The target is a bacterial restriction endonuclease.

Target sequence: MQRVNSEKENGFVKDEKVKVAAVKYRRIKEINTVRNDFIETLIFEKNNNILPTLNHRRGVDFFINGVSFDQKVAKSPTNEFKRHFKDEWREVAIKKPELVAEYLYKYQDEGRFGADPRLLVVYIDEDVSIDKIREIINKTDLNNPLEINFTYKHKNLGEKNYKVPCFVILLHN

Starting nanobody, numbered sequentially along the chain: QVQLVESGGGLVQVGGSLRLSCVVSGSNFDDAILGWYRQAPGKRREMVADILPSGRANYAGSVKGRFTISRDNAKKTSYLQMNNVKPEDTGVYYCRLFDGGSYWGQGTQVTVSS

Computed backbone of the complex, before any changes:
């Protein structure tokens, strides 16, 4: 009699484990299909000089060699960048990623202005595959940030010059 | 080390012409974007023209049709041909080279007199 009850309890535990596993797999799949979370995970796992920060403001922060970098994702370079370089903008972006970053800082909306160090992830091509994103991030150097110099015109403070460390990851085929 | 040396500035009468040159010493001229910027007294430095490695040029609206930027990769030189100059073209003209960073010359004064 008690062994029959034990088998029923084991069956219930197996059913709960299956339910938990199904929820966990569904949650993992949702995380894995969200490209931003996937990119954040790859960056965090890249090496031991990259630590998540405890400051959980909006966006994701990475602590790289003693400096906190805010991750920002851009669907493309700025419209100003593309207008200036016209049909050559893609080639210029790939060859001069620091210029892409300069435009992204310079043409920020004033209500969202920031001069913090950033880790910029910028899509150059809309349909970059998961495997290609993994390859790009694995090859990215996150030890030596670029130095971005830009001037920003504030409504109330006039023009100011800024110099910020920045990593730029371009997602392209 | 990259160095940029501007020349050709000076006094020019309204409607006249002037050619600025920027000689670059350094290894990355052929792949660089070259530009000319200007700054009038009391104003910010503004782009006048730039030219891509392909030879494609872009111009500020105020100089389009009057100024021509060119590059000679063999001589590592950027040129700004200024035609039909106007009083508002007065200022210090700076050469810029962009290749993995930004390099600037010391500037050359252009003064348009009536």
């Amino acid at each position: 009699m008690q062994r029959v009850n034990s088998e029923k309890e084991n069956g219930f535990v197996k059913d709960e484990k299956v339910k938990v596993a199904a929820v966990k797999y569904r949650r993992i799949k949702e995380i894995n299909t969200v490209r931003n979370d996937f990119i954040e995970t790859l960056i965090f796992e890249k090496n031991n000089n990259i630590l998540p920060t405890l400051n959980h403001r909006r966006g994701v922060d990475f602590f790289i060699n003693g400096v906190s970098f805010d991750q920002k994702v851009a669907k493309s370079p700025t419209n100003e960048f593309k207008r200036h370089f016209k049909d050559e903008w893609r080639e210029v972006a790939i060859k001069k990623p620091e210029l892409v970053a300069e435009y992204l800082y310079k043409y920020q909306d004033e209500g969202r202005f920031g001069a913090d160090p950033r880790l910029l992830v910028v899509y150059i091509d809309e349909d970059v595959s998961i495997d290609k994103i993994r390859e790009i991030i694995n090859k990215t150097d996150l030890n030596n940030p670029l130095e971005i110099n830009f001037t920003y015109k504030h409504k109330n403070l006039g023009e100011k010059n800024y110099k910020v460390p920045c990593f730029v990851i371009l997602l392209h085929n | 080390q990259v160095q940029l040396v501007e020349s050709g500035g000076g006094l020019v009468q309204v409607g006249g012409s002037l050619r600025l040159s920027c000689v670059v010493s350094g290894s990355n001229f052929d792949d660089a974007i070259l530009g000319w910027y200007r700054q009038a007294p009391g104003k910010r430095r503004e782009m006048v023209a730039d030219i891509l490695p392909s030879g494609r040029a872009n111009y500020a609206g105020s100089v389009k049709g009057r100024f021509t930027i060119s590059r000679d990769n063999a001589k590592k030189t950027s040129y700004l041909q200024m035609n039909n100059v106007k009083p508002e073209d007065t200022g210090v003209y700076y050469c810029r080279l962009f290749d993995g960073g930004s390099y600037w010359g010391q500037g050359t004064q252009v003064t348009v007199s009536s």

All structures and outcomes here are computed rather than measured, with each substitution's effect inferred from a predicted complex.

Would Gly101→Arg be considered an affinity-maturing change?

Result: No, it erodes predicted affinity. Gly101, in the nanobody's CDR3, only grazes the target's Glu98. Arginine might seem a natural partner for that glutamate, but the mutant cannot be placed reliably on the target, so there are no new contacts to explain the loss.

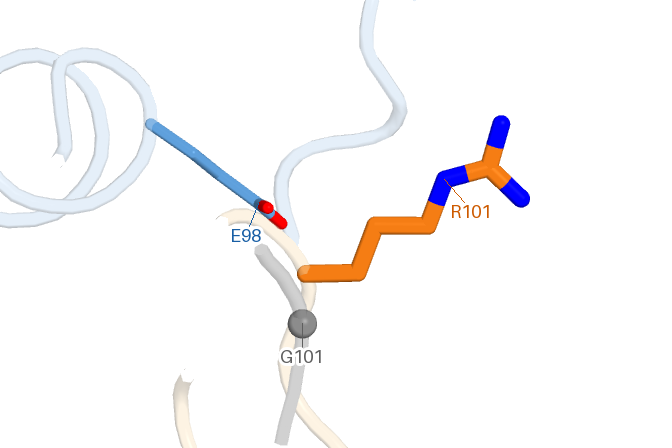
Gly101→Arg beside target Glu98, with the old side chain gray, the new one orange and target residues blue. Here and below, any dashes link polar atoms that lie close in one sampled model; the discussion ignores those that don't recur across predictions.

Does Asp50→Ser + Leu52→Asn + Phe98→Leu + Asp99→Lys make this nanobody a better binder?

Result: No, a worse one, by prediction. In the baseline, the best design so far, CDR2's Asp50 hydrogen-bonds to target His84, and Leu52 rests against target Phe85 and Glu88. In CDR3, Phe98 lies against target Lys96, Glu98 and Leu99, while Asp99 forms a salt bridge with that lysine. The mutant's pose is uncertain. Reversing the charge at 99 could hurt, but no single substitution can be blamed.

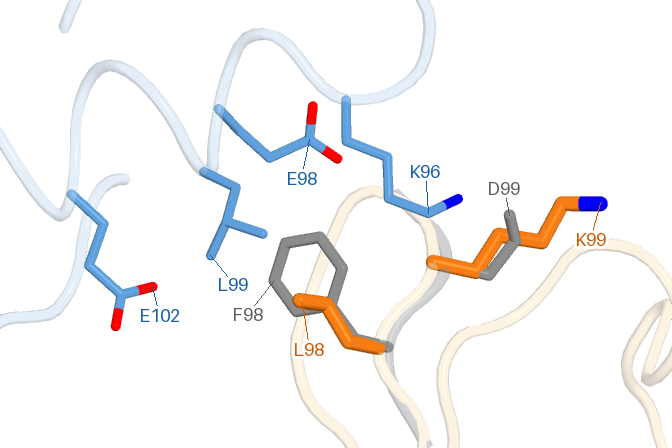
Phe98→Leu and Asp99→Lys, overlaid on the baseline pose near target Lys96, Glu98, Leu99 and Glu102.

Up, down, or flat: binding after Leu52→His + Arg56→Tyr?

Result: Down, in the model. CDR2's Arg56 forms a salt bridge with target Asp87 and leans on Lys86, despite their like charges. Tyrosine cannot supply that bridge, and histidine is more polar than the leucine beside target Phe85. Either might matter, but no dependable pose emerges.

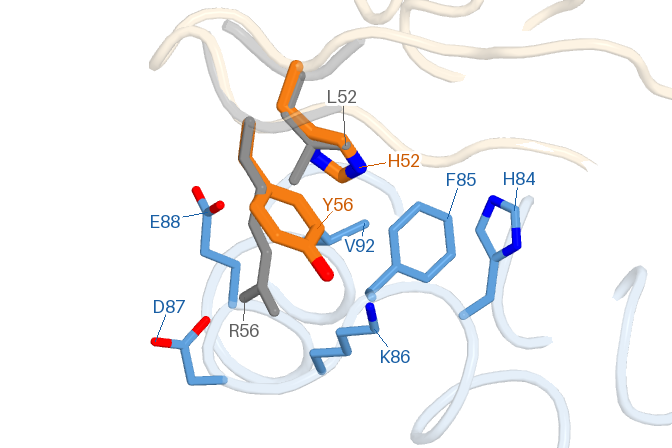
Leu52→His and Arg56→Tyr, overlaid on the baseline pose near target Phe85, Lys86, Asp87 and Glu88.

Is Ser54→Arg + Phe98→Trp + Asp99→Trp + Gly101→Tyr a gain-of-affinity combination?

Result: No, it reduces predicted affinity. CDR2 gives up the serine that hydrogen-bonds to target Glu88, and CDR3 takes on three large aromatics, one replacing the acidic partner of target Lys96. Crowding and lost charge pairing are plausible causes, though the mutant's position is too uncertain to tell.

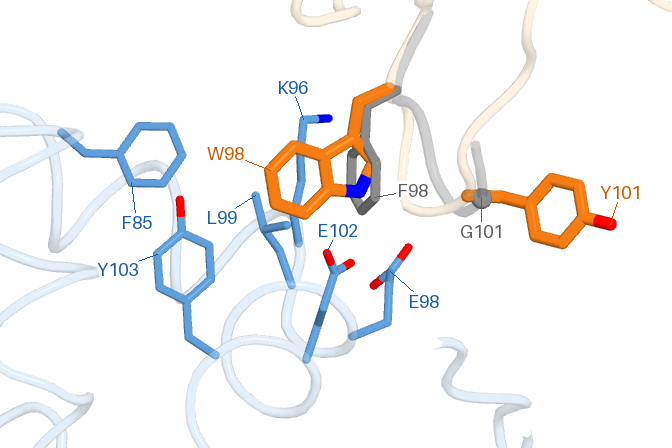
Phe98→Trp and Gly101→Tyr, overlaid on the baseline pose near target Lys96, Glu98, Leu99 and Glu102.

Would Asp31→Leu + Phe98→Leu count as affinity maturation?

Result: No, computed affinity falls. CDR1's Asp31 hydrogen-bonds to target Lys96 through its backbone, which leucine could in principle also do. The pair does remove a negative charge near that lysine and the ring lying against it, but without a trustworthy pose the cause stays open.

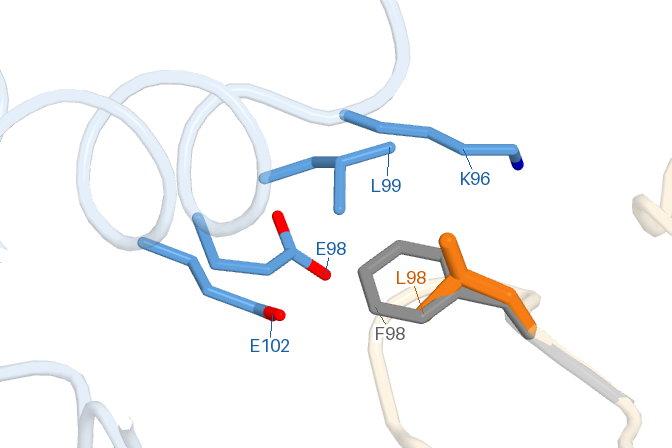
Phe98→Leu, overlaid on the baseline pose near target Lys96, Glu98, Leu99 and Glu102.

Does Leu52→Ile + Ser54→Lys + Gly100→Arg + Gly101→Arg make for a better binder?

Result: Yes, it is predicted to, and all four substitutions enter the baseline. Ile52 keeps leucine's contacts with target Phe85 and Glu88. Lys54 trades serine's hydrogen bond to Glu88 for a salt bridge with Glu91, on a target helix, and the nanobody's Arg56 now also lies against Glu88. In CDR3, Arg100 only brushes target Glu98, and Arg101 has no stable partner.

Added positive charge may suit this glutamate-rich surface, but the credit belongs to the group. Gly101→Arg, unfavorable alone, is at least tolerated in this company.

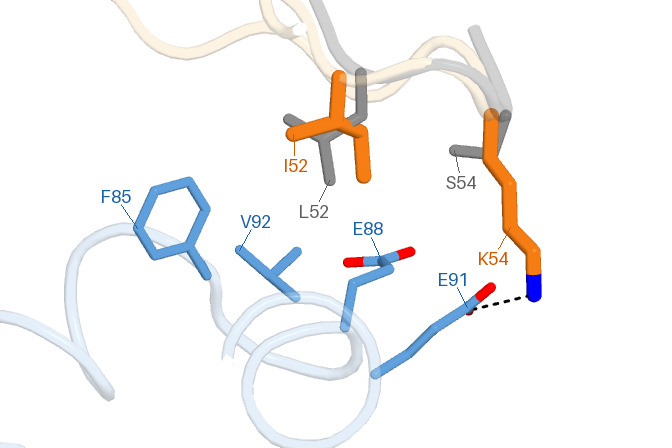
Leu52→Ile and Ser54→Lys beside target Phe85, Glu88, Glu91 and Val92.

Up, down, or flat: binding after Asp50→Glu?

Result: Sharply down, by prediction. The nanobody's Asp50 both hydrogen-bonds to and sits against target His84. Glutamate keeps the charge but is one carbon longer, and the complex no longer settles into a reliable pose. Charge alone is apparently not enough here.

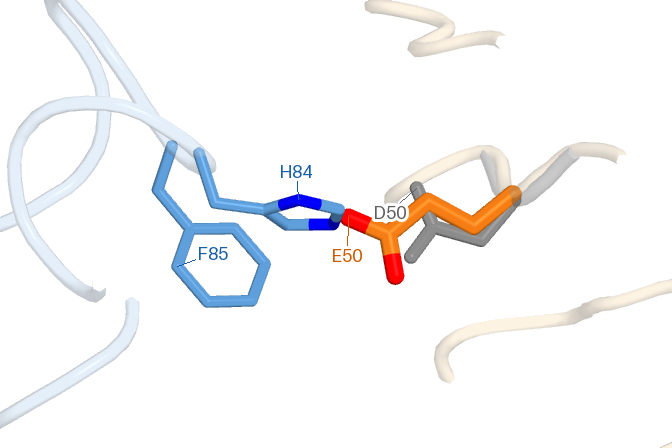
Asp50→Glu, overlaid on the baseline pose beside target His84 and Phe85.

Is Asp50→Gly a gain-of-affinity substitution?

Result: No, it greatly reduces predicted affinity, again leaving the pose uncertain. Glycine has no side chain to offer target His84. With both a longer acid and no side chain faring badly, the position seems to need aspartate's particular reach and hydrogen bonding.

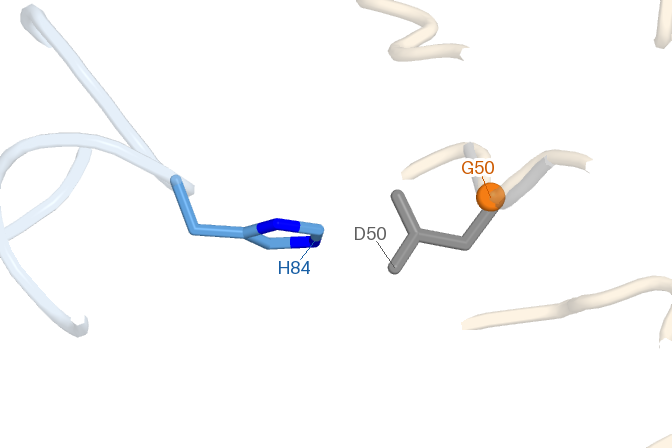
Asp50→Gly, overlaid on the baseline pose beside target His84.

On the current baseline, would Asp31→Leu + Phe98→Leu be considered affinity-maturing?

Result: No, it severely erodes modelled affinity. The nanobody's Asp31 and Phe98 still meet target Lys96 in the baseline, and replacing both again yields no credible pose. The pair is unfavorable on two backgrounds, but neither comparison separates its members.

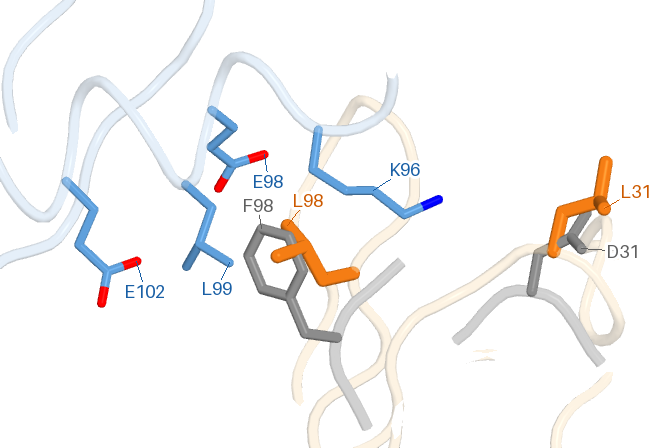
Asp31→Leu and Phe98→Leu near target Lys96, Glu98, Leu99 and Glu102.

Does Asp31→Phe + Ile52→Phe + Arg56→Tyr + Arg100→Lys improve this binder?

Result: No, it is predicted to be much worse. The baseline's Arg56 forms salt bridges with both Asp87 and Glu88 of the target, which tyrosine cannot do. Rings at 31 and 52 also add bulk beside target Lys96 and Phe85, whereas lysine at 100 preserves the charge. The mutant cannot be positioned with confidence, and the individual effects remain unknown.

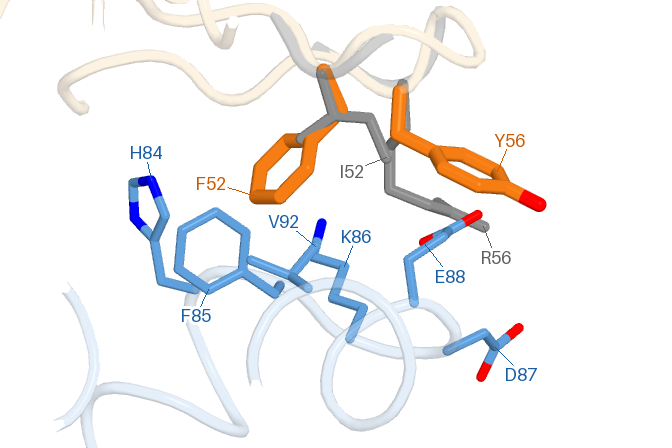
Ile52→Phe and Arg56→Tyr, overlaid on the baseline pose near target Phe85, Lys86, Asp87 and Glu88.

Up, down, or flat: binding after Asp31→Asn + Arg96→Phe + Phe98→Leu + Arg100→Lys?

Result: Far down, as computed. The nanobody's Arg96, in CDR3, forms a salt bridge with Glu102 on a target helix. Phenylalanine would leave that acid without its partner, a reasonable suspect, but three other substitutions come with it and no clear pose is found.

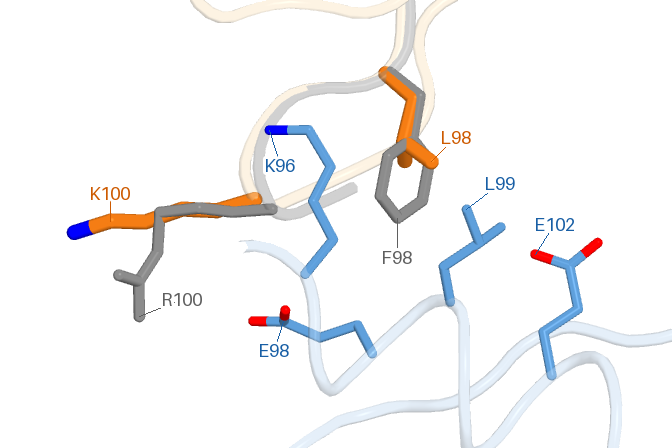
Phe98→Leu and Arg100→Lys, overlaid on the baseline pose near target Lys96, Glu98, Leu99 and Glu102.

Is Arg100→Gln a gain-of-affinity substitution?

Result: No, it reduces predicted affinity. Both side chains make only glancing contact with target Glu98, so direct contacts do not explain the difference. Arginine's charge may attract the nearby acidic surface from a distance, as neutral glutamine cannot.

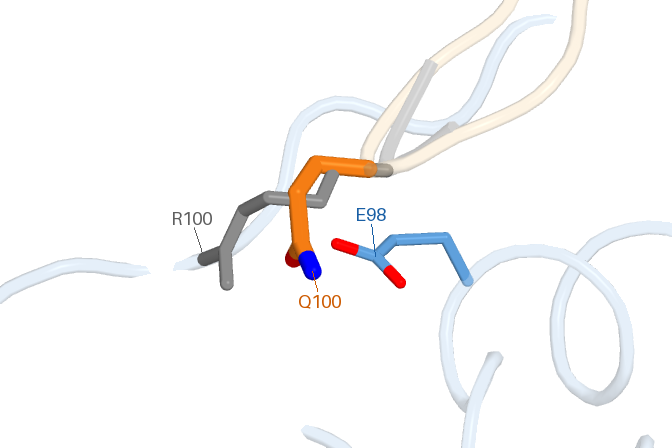
Arg100→Gln beside target Glu98.

Would Arg56→Lys + Phe98→Asn be considered an affinity-maturing change?

Result: Yes, it matures predicted affinity, and both substitutions join the baseline. Lys56 loses arginine's salt bridges and merely skims target Lys86, Asp87 and Glu88. Asn98 gives up the ring's contact with target Lys96, stays against Glu98 and Leu99, and adds a hydrogen bond to Glu98.

Elsewhere, the nanobody's Ile33 gains contact with target Val92, and Arg101 reaches the backbone of target Pro145 and lies against Leu146. A smaller, polar residue at 98 may let CDR3 settle differently, although this mutant alone cannot apportion the gain.

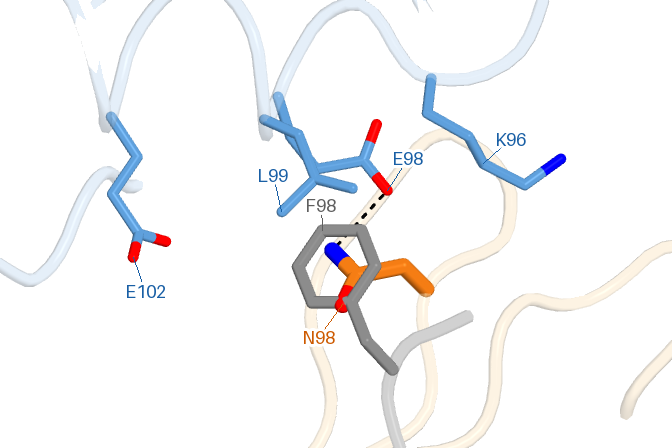
Phe98→Asn beside target Lys96, Glu98, Leu99 and Glu102.

Does Lys56→Arg make this nanobody a better binder?

Result: Yes, it does in the model, and this mutant becomes the baseline. Where lysine hardly engages, Arg56 hydrogen-bonds to the backbone of target Phe85, rests on Lys86 and forms a salt bridge with Glu88. The nanobody's Asn58 also gains a hydrogen bond to the backbone of target His84. Arginine's broad guanidinium group can serve several partners at once, which probably explains its advantage.

With 56 restored, only Phe98→Asn separates this design from the baseline of two improvements ago, so that substitution is favorable in its own right.

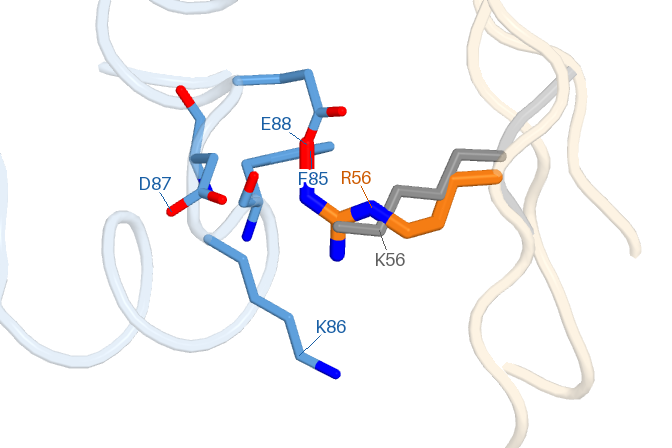
Lys56→Arg beside target Phe85, Lys86, Asp87 and Glu88.

Up, down, or flat: binding after Ile33→Val?

Result: Steeply down, by prediction. CDR1's Ile33 nestles against target Phe85, Val92 and Lys96, while valine, one methyl group smaller, reaches only Lys96. CDR3 shifts too: Asn98, Asp99 and Arg100 lose contacts with target Glu98. New contacts, including a salt bridge from the nanobody's Arg96 to that glutamate, evidently do not compensate. Filling this hydrophobic patch seems to help hold the neighboring loop in place.

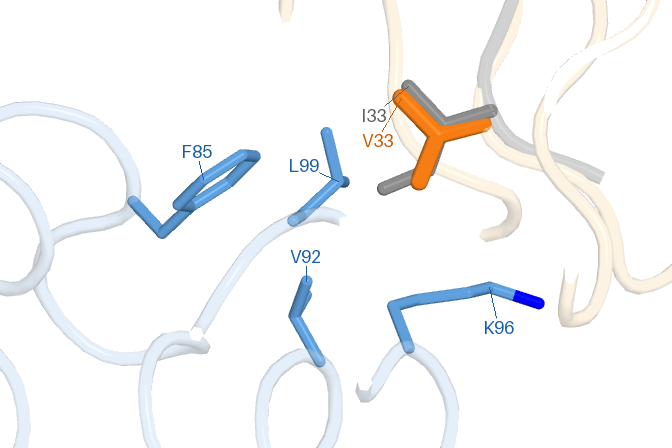
Ile33→Val beside target Phe85, Val92, Lys96 and Leu99.

Is Asp99→Arg a gain-of-affinity substitution?

Result: No, predicted affinity drops heavily. The nanobody's Asp99 forms a salt bridge with target Lys96 and a backbone hydrogen bond to Glu98. The mutant has no reliable pose, but arginine would presumably turn attraction to the lysine into repulsion. Positive charge does not suit every part of CDR3.

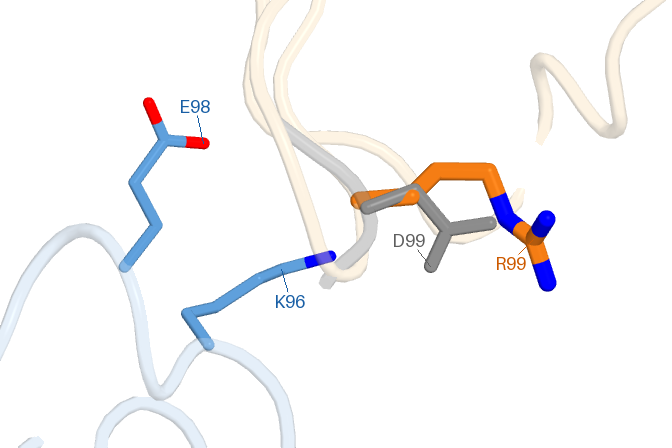
Asp99→Arg, overlaid on the baseline pose beside target Lys96 and Glu98.

Would Arg56→Asn be considered an affinity-maturing change?

Result: No, it erodes computed affinity. Short, neutral asparagine only grazes target Glu88, giving up the salt bridge, the hydrogen bond to Phe85's backbone and the contact with Lys86. Since lysine also trails arginine here, the position appears to reward reach, charge and multiple hydrogen-bond donors together.

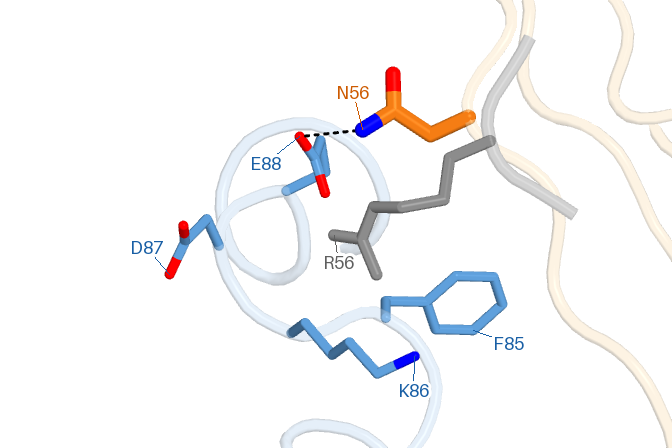
Arg56→Asn beside target Phe85, Lys86, Asp87 and Glu88.

Does Arg101→Ile make for a better binder?

Result: No, a much worse one is predicted. In this baseline, Arg101 hydrogen-bonds to the backbone of the target's loop residues Asn144 and Pro145, lies against Leu146, and bonds to Glu98 through its own backbone. Isoleucine just brushes Glu98 and Leu146. The rest of CDR3 forms some new contacts, but Asp99 loses its salt bridge with target Lys96. Arginine probably anchors the loop here, a role that depends on its surroundings, since it hurts when added alone to the starting design.

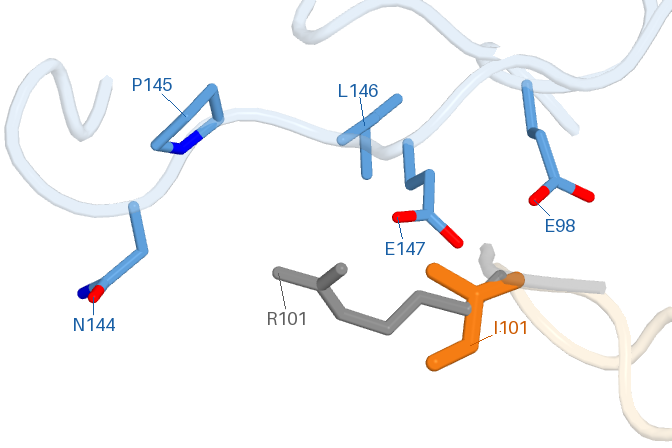
Arg101→Ile beside target Glu98, Asn144, Pro145 and Leu146.

The best design overall carries Leu52→Ile + Ser54→Lys + Phe98→Asn + Gly100→Arg + Gly101→Arg. It is predicted to bind far better than the starting nanobody, with moderate confidence in the modelled interface.

Final sequence: QVQLVESGGGLVQVGGSLRLSCVVSGSNFDDAILGWYRQAPGKRREMVADIIPKGRANYAGSVKGRFTISRDNAKKTSYLQMNNVKPEDTGVYYCRLNDRRSYWGQGTQVTVSS

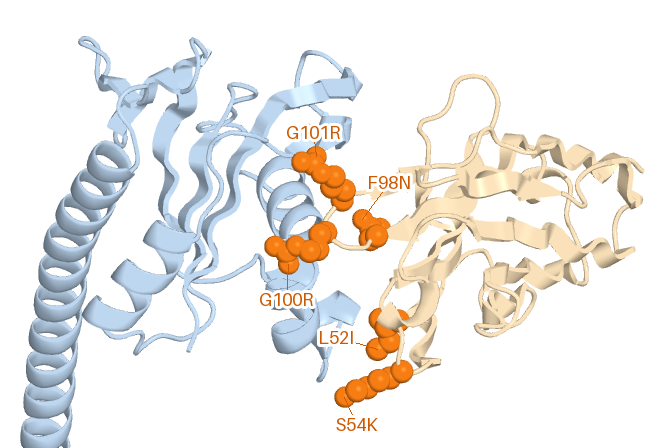
The whole final complex, with the target pale blue, the nanobody pale orange and side chains that differ from the start as orange spheres.

What does this target want from a binder? The predictions favor a well-filled hydrophobic patch surrounded by precisely placed polar groups. The nanobody's Ile33 covers target Phe85 and Val92, with Ile52 adjoining Phe85. Around them, the nanobody presents Asp50 to His84, Asp99 to Lys96, and Arg56 to Glu88 and the nearby backbone. Its Lys54, Arg96 and framework Arg44 pair with target Glu91, Glu102 and Glu159, respectively, though none of these three is tested alone.

In CDR3, the predictions favor small, polar asparagine over phenylalanine at 98 and arginine over glutamine at 100. Once those neighbors are in place, they also favor arginine at 101, reaching the target's Asn144 to Leu146. They argue against shortening Ile33, lengthening or removing the Asp50 side chain, reversing the charge at 99, and replacing Arg56 with lysine or asparagine or Arg101 with isoleucine. Combinations that introduce aromatic rings or leucines also fare poorly, although their individual substitutions are never isolated.